Engineer: A phenylalanine sits in a loop at the binding site of our target, V-type ATP synthase subunit F from the Terrabacteria group, and we start from a three-helix minibinder.

Target: MDELVLFSNKSEAILFKAIGFLVHVVKDEEEITEILKELPKEVKVIAYDTFFTSFFTEYTKNQKQLYPLYLPLPFNTEDEGKAISEMKESIRKSIGIDLL

Starting binder: DEEAKREILEAYAEILEILIKKSEKLEKIVEALIKGEPEDEDVEPLIEALEDDGLPPSSIPMKAKRQAFRVAKQFVKNLEEVYDEIMDALEALE

Predicted starting complex, target first:
Amino acid sequence: MDELVLFSNKSEAILFKAIGFLVHVVKDEEEITEILKELPKEVKVIAYDTFFTSFFTEYTKNQKQLYPLYLPLPFNTEDEGKAISEMKESIRKSIGIDLL
Amino acid sequence: DEEAKREILEAYAEILEILIKKSEKLEKIVEALIKGEPEDEDVEPLIEALEDDGLPPSSIPMKAKRQAFRVAKQFVKNLEEVYDEIMDALEALE
């Protein structure tokens, strides 16, 4: 339960609670920052609405930790092609080399 | 250190596999909410949990249901692609 966290600015993201995500519907990056400060160590996945891609790209820029995995959710149709590229990059950053 | 790389890739593959299965179940849940009836007995308790949380099917706009369905479907597709690449990378380490 505490292993899967989701950030989105869209209320429809709440439906992900049905499969075990702790869903944070937030309006801005300041709310995300406050929640991340208190994030449990058990969290393995942070799924994020691509609306917040710029924030999470910068937040994870220098991270070398294995967990959590930062995975984009393509809430905008325009983001579908970019979301897969972001997901691959996030995994590469987590493992620190180009294994993929 | 190839053994460390293998362990990391295996751990990530396991997480992705779990997320794929969960997201496929979410597709079924949302499809059932759109149609107004569950297709799968495994889905029905999850819909009841949403109702208990104050999210009964009738309170969720149809546009929001269709959006969640599309997102879940695309997420599964993306996760499967990355999963396949991780499995290919594991095979290459043999």

Analyst: That is target Phe75, which the binder's third helix touches. All structures and binding outcomes here are computed predictions, not measurements.

Engineer: Weaker or stronger: the binder with R70F, N78E and L79V?

Analyst: Weaker, by prediction. Binder Arg70 hydrogen-bonds to the backbone of target Pro74 and Phe75 and pairs with Glu80; phenylalanine can do neither. The shorter Val79 also loses target Met87.

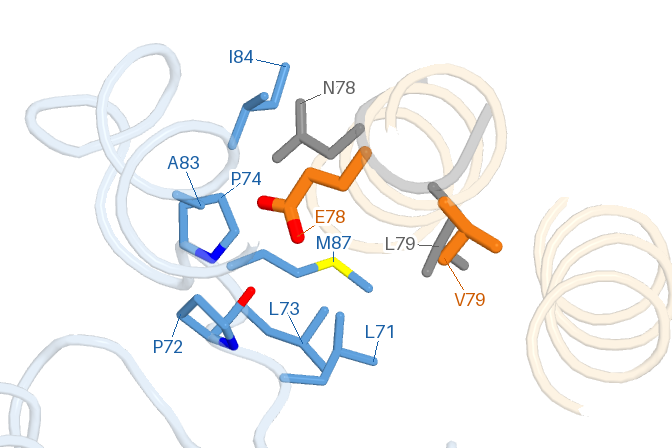
N78E and L79V near target Ile84 and Met87, with old side chains gray, new ones orange and target residues blue. The close-ups each come from a single predicted structure, whose polar contacts are dashed; the discussion ignores those that don't recur across predictions.

Engineer: Evaluate L19F, L33K, R70Y and L79Y: better binder, worse binder, or equivalent?

Analyst: A much worse binder in the model. Phe19 reaches more target residues and Tyr79 bonds to the target backbone, but Tyr70 replaces arginine's network with a hydrogen bond to target Glu80 and contact with Thr77.

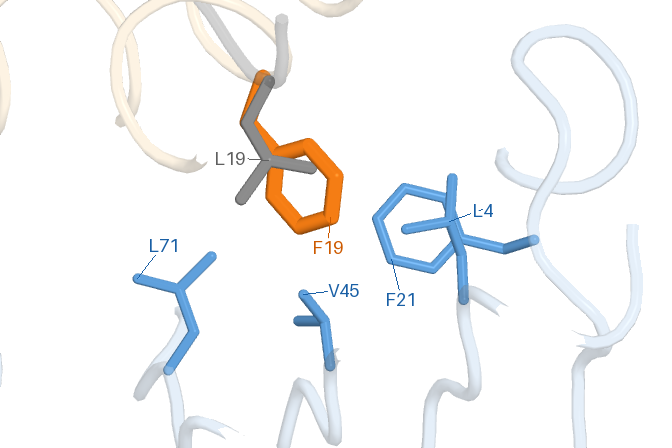
L19F beside target Leu4, Phe21, Val45 and Leu71.

Engineer: Does binding survive D53L, I60L and Q74Y intact?

Analyst: No, it is predicted to weaken. Tyr74 adds backbone hydrogen bonds and Leu60 still touches target Leu15, but Leu53 forfeits the salt bridge to target Lys17, which may outweigh the gains.

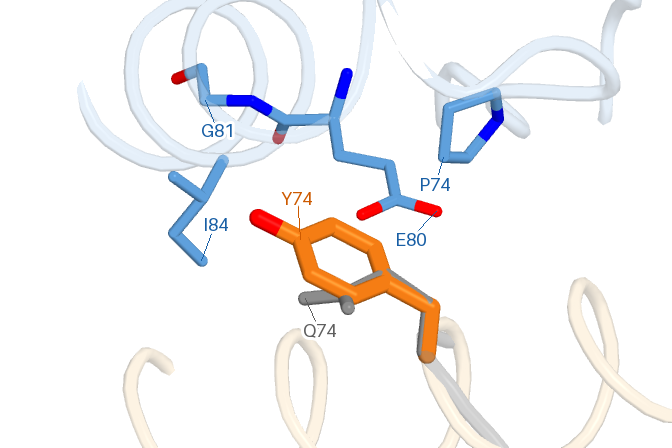
Q74Y beside target Pro74, Glu80 and Gly81.

Engineer: Were the binder to carry Y12E, K22R, L26R and E81W, how would it fare?

Analyst: Likely far worse than the reference, still our starting design. Glu12 and Arg26 bring charge to greasy surfaces, probably at a cost. Arg22 loses the backbone bond to target Ile19, and Trp81 the salt bridge to target Lys88.

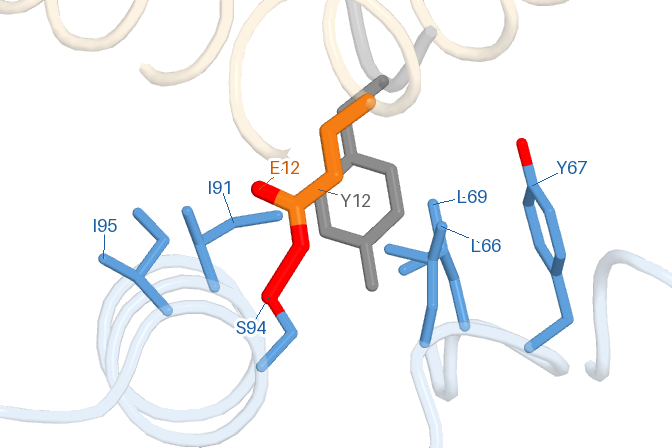
Y12E among target Leu66, Leu69, Ile91 and Ser94.

Engineer: Do L26Y, A64R, Q67Y and V82A reduce affinity?

Analyst: Yes, predicted affinity falls sharply, despite a new salt bridge from Arg64 to target Glu12. Tyr26 moves off target Phe16, and the small Ala82 only grazes target Met87.

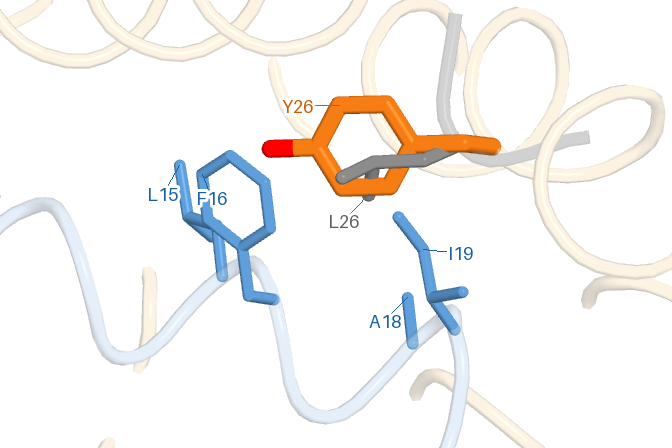
L26Y beside target Leu15, Phe16, Ala18 and Ile19.

Engineer: How do K5I, A11G, L26Y and E81Q change affinity?

Analyst: They probably lower it. Neutral Gln81 loses the pairing with target Lys88, and Ile5 lets go of target Leu99. Both Tyr26 designs also lose binder Lys22's backbone bond, so the ring may crowd that patch.

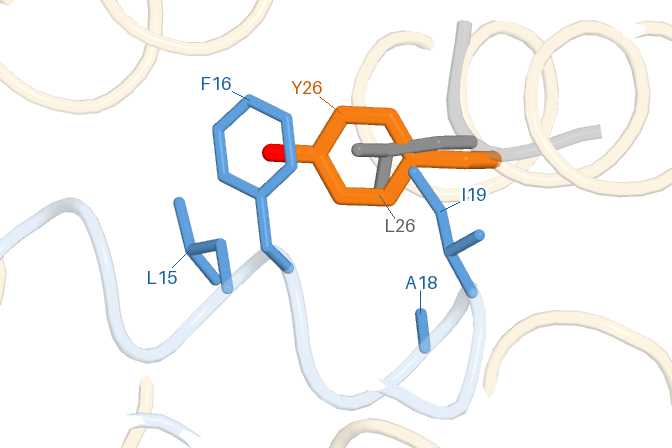
L26Y against target Leu15, Phe16, Ala18 and Ile19.

Engineer: Is binding weaker or stronger with L19F, K22Y, Q74E and N78I?

Analyst: Much weaker, as modelled. Glu74 lands near target Glu80, where like charges should repel. Tyr22 drops the backbone bond to target Ile19, and Phe19 trades target Leu4 for Leu71.

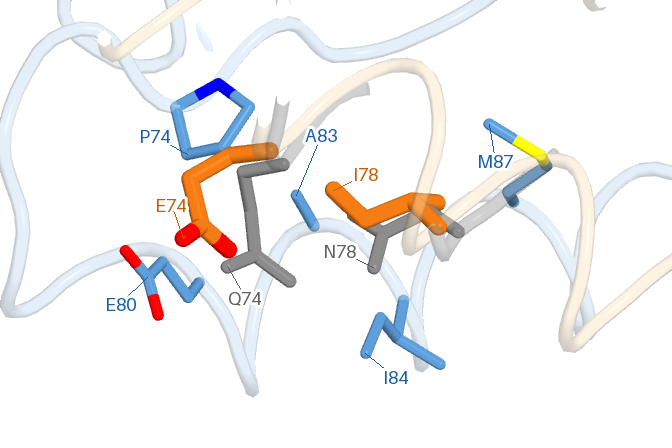
N78I and Q74E near target Pro74, Glu80, Ile84 and Met87.

Engineer: Do R70I, F75Y and E81D make a better, worse or equivalent binder?

Analyst: A far worse one, computationally. Ile70 and Asp81 lose the salt bridges to target Glu80 and Lys88. Binder Tyr75 bonds to the backbone of target Pro72 but leaves Leu71.

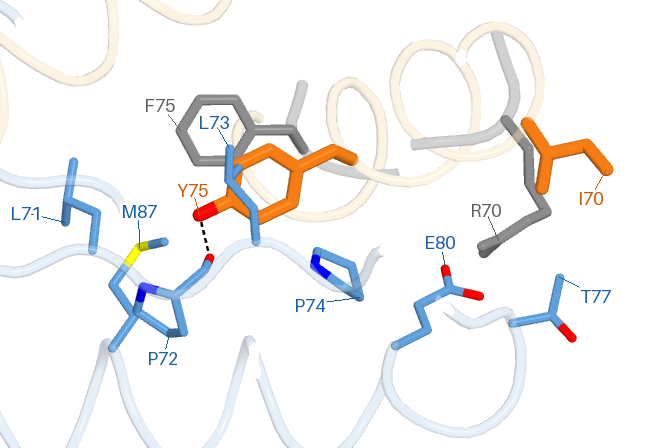
F75Y and R70I near target Leu71, Pro72, Pro74 and Glu80.

Engineer: Does binding survive K5L, Y12V, Q67L and N78D?

Analyst: Yes, and it is predicted to improve, so this becomes the reference. Leu67 gives up a backbone bond to lie against target Phe75, plausibly a good hydrophobic match. Leu5 and Asp78 keep their predecessors' partners. Val12 sheds most of tyrosine's broad contact, so contacts alone don't explain the gain.

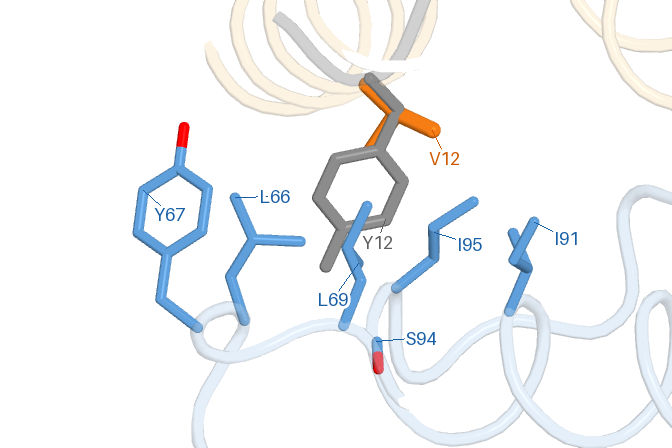
Y12V among target Leu66, Leu69, Ile91 and Ile95.

Engineer: How would a binder adding S59N, A68V and E85M fare?

Analyst: Likely better than the reference, which it replaces. Alanine at 68 touched only target Leu15; valine also reaches Glu12 and Phe16, perhaps filling spare room. Met85 trades a salt bridge with target Lys88 for packing against it and Leu100. Asn59 makes no lasting contact, and no mutation can be credited alone.

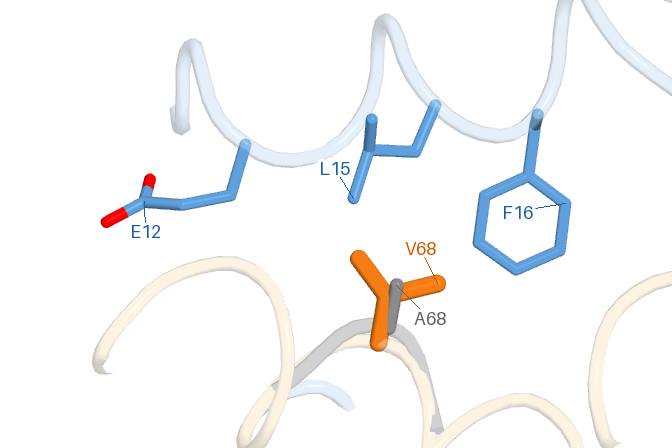
A68V beside target Glu12, Leu15 and Phe16.

Engineer: Do S23P, K63R, L67F and E81S reduce affinity?

Analyst: Yes, steeply in the prediction. Phe67 adds target Lys10, but Ser81 reduces the Lys88 salt bridge to a hydrogen bond. Pro23 may distort the first helix, where neighboring Lys22 loses its backbone bond.

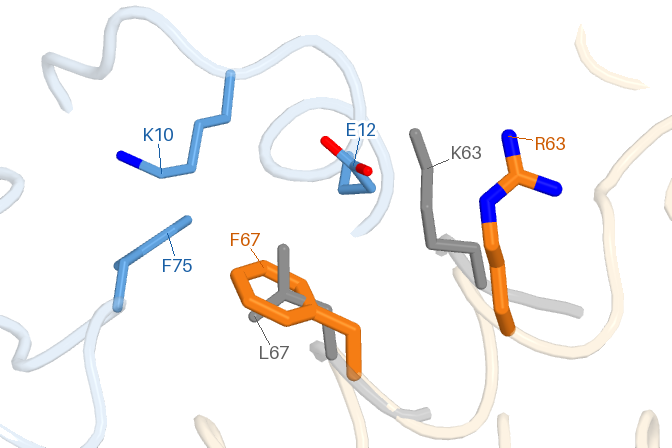
L67F and K63R near target Lys10, Glu12 and Phe75.

Engineer: What do S23A, R70D and E81D do to affinity?

Analyst: They probably lower it. Asp81 keeps its salt bridge this time and Ala23 changes little, so suspicion falls on Asp70, which loses all of arginine's contacts with the target loop and Glu80.

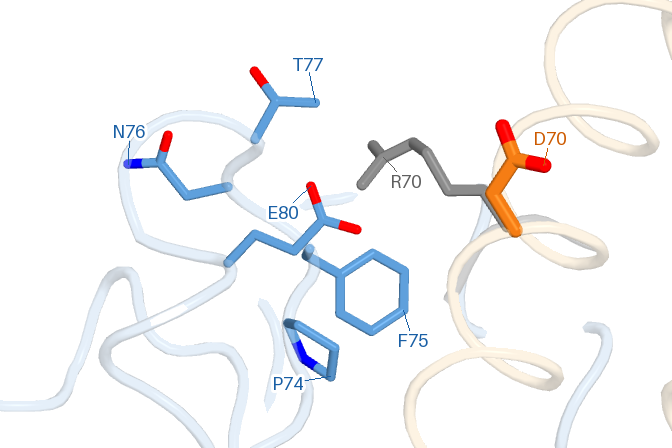
R70D near target Pro74, Phe75, Thr77 and Glu80.

Engineer: Weaker or stronger with E7Q, I8K and K25A?

Analyst: Neither, by prediction, so the reference stays. Binder positions 7 and 25 make no lasting contact. Lys8 still lies against target Leu66 and Ile95, its long aliphatic stem presumably standing in for isoleucine.

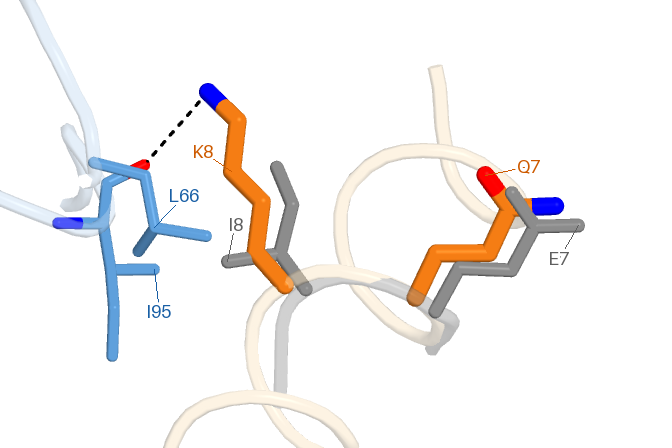
I8K and E7Q near target Leu66 and Ile95.

Engineer: Evaluate E44A, A89D and E94N: better, worse or equivalent?

Analyst: About equivalent in the model, and not carried forward. Binder positions 44 and 94 stay off the target. Asp89 gains a salt bridge to target Arg92 without evident benefit.

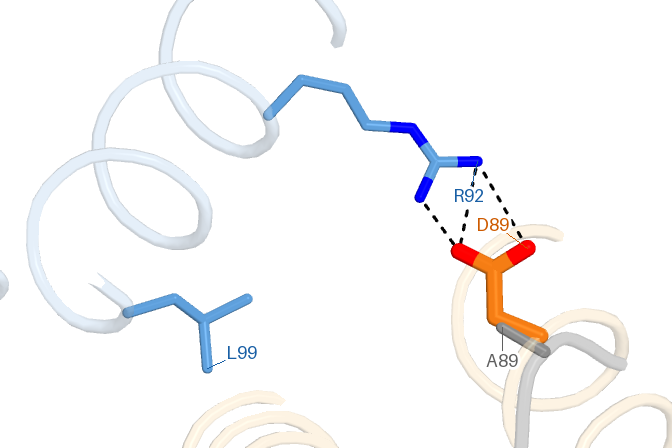
A89D near target Arg92 and Leu99.

Engineer: Does binding stay intact with L26M, D53N and I86L?

Analyst: No, it is expected to weaken. Met26 keeps leucine's partners and Leu86 remains peripheral. Neutral Asn53 cannot form the salt bridge to target Lys17, again suggesting that this charge matters.

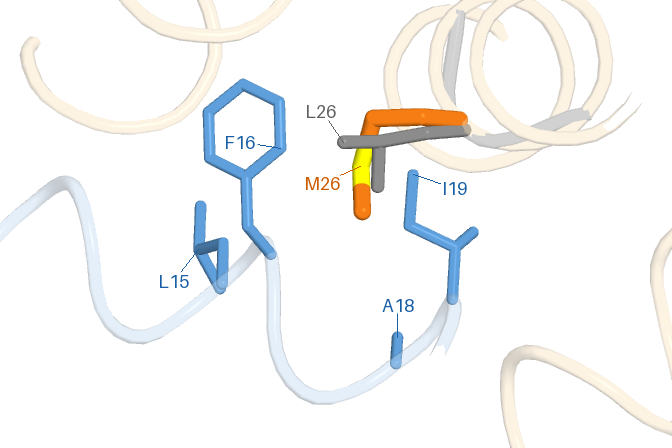
L26M beside target Phe16 and Ile19.

Engineer: How would the binder fare carrying I15F, I18F and A49L?

Analyst: Likely worse than the reference. Phe15 shifts from target Tyr67 toward Lys44 and Val45, while Phe18 finds no partner. Leu49 loses alanine's contact with target Lys17, and second-helix contacts rearrange, perhaps to accommodate the bulk.

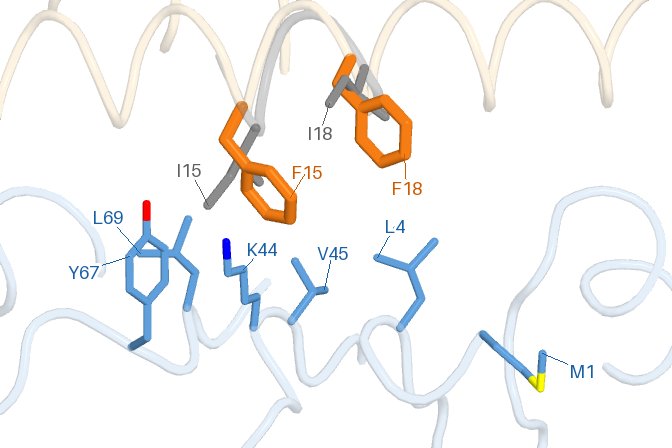
I15F and I18F near target Lys44, Val45, Tyr67 and Leu69.

Engineer: Do L5P, F75L, D78H and E81R reduce affinity?

Analyst: Yes, the prediction is lower. Leu75 loses target Leu71 and Met87, Pro5 loses target Ile97, and Arg81 sets a positive charge beside target Lys88.

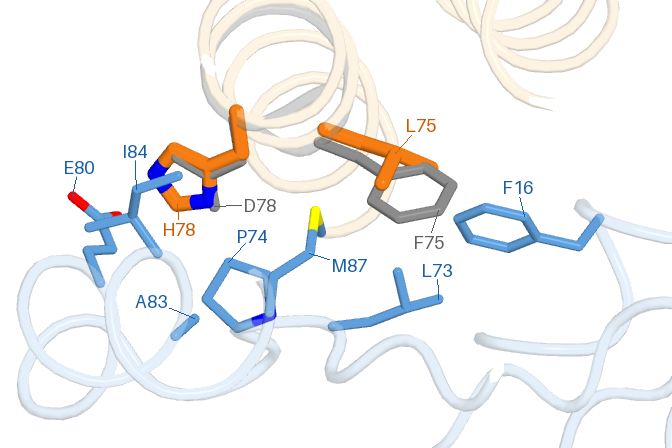
D78H and F75L near target Leu73, Ile84 and Met87.

Engineer: Which design comes out best overall?

Analyst: The one carrying K5L, Y12V, S59N, Q67L, A68V, N78D and E85M. It has a confidently modelled interface and is predicted to bind better than the start.

Final binder: DEEALREILEAVAEILEILIKKSEKLEKIVEALIKGEPEDEDVEPLIEALEDDGLPPSNIPMKAKRLVFRVAKQFVKDLEEVYDMIMDALEALE

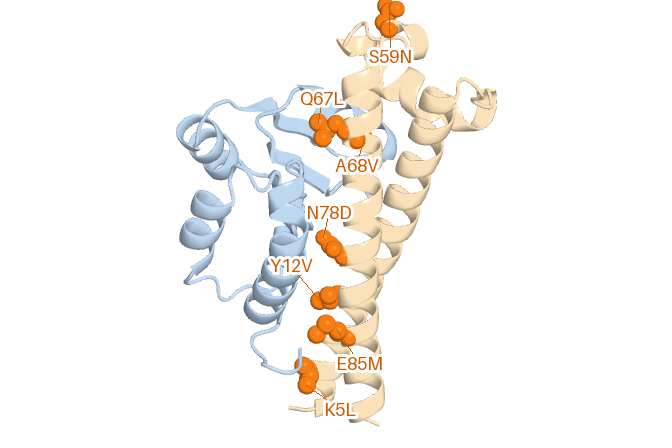
The final complex, with target pale blue, binder pale orange and side chains that differ from the start as orange spheres.

Engineer: What does this target want from a binder?

Analyst: The predictions favor a hydrophobic core with specific polar anchors, though mutations came in groups, so each preference is inferred. The binder's anchors are Arg70 for the target's Pro74–Phe75 backbone and Glu80, Asp53 for target Lys17, Glu81 for target Lys88, and Lys22 for the backbone of target Ile19.

For packing, they favor binder Phe75 against target Leu71, Leu73 and Met87, with aliphatic side chains at binder positions 5, 12, 15, 19, 26, 67, 68, 79 and 82, and methionine at 85. They disfavor removing the anchors, placing like charges by target Glu80 or Lys88, putting proline in the first helix, and adding aromatic bulk at binder positions 15, 19 or 26.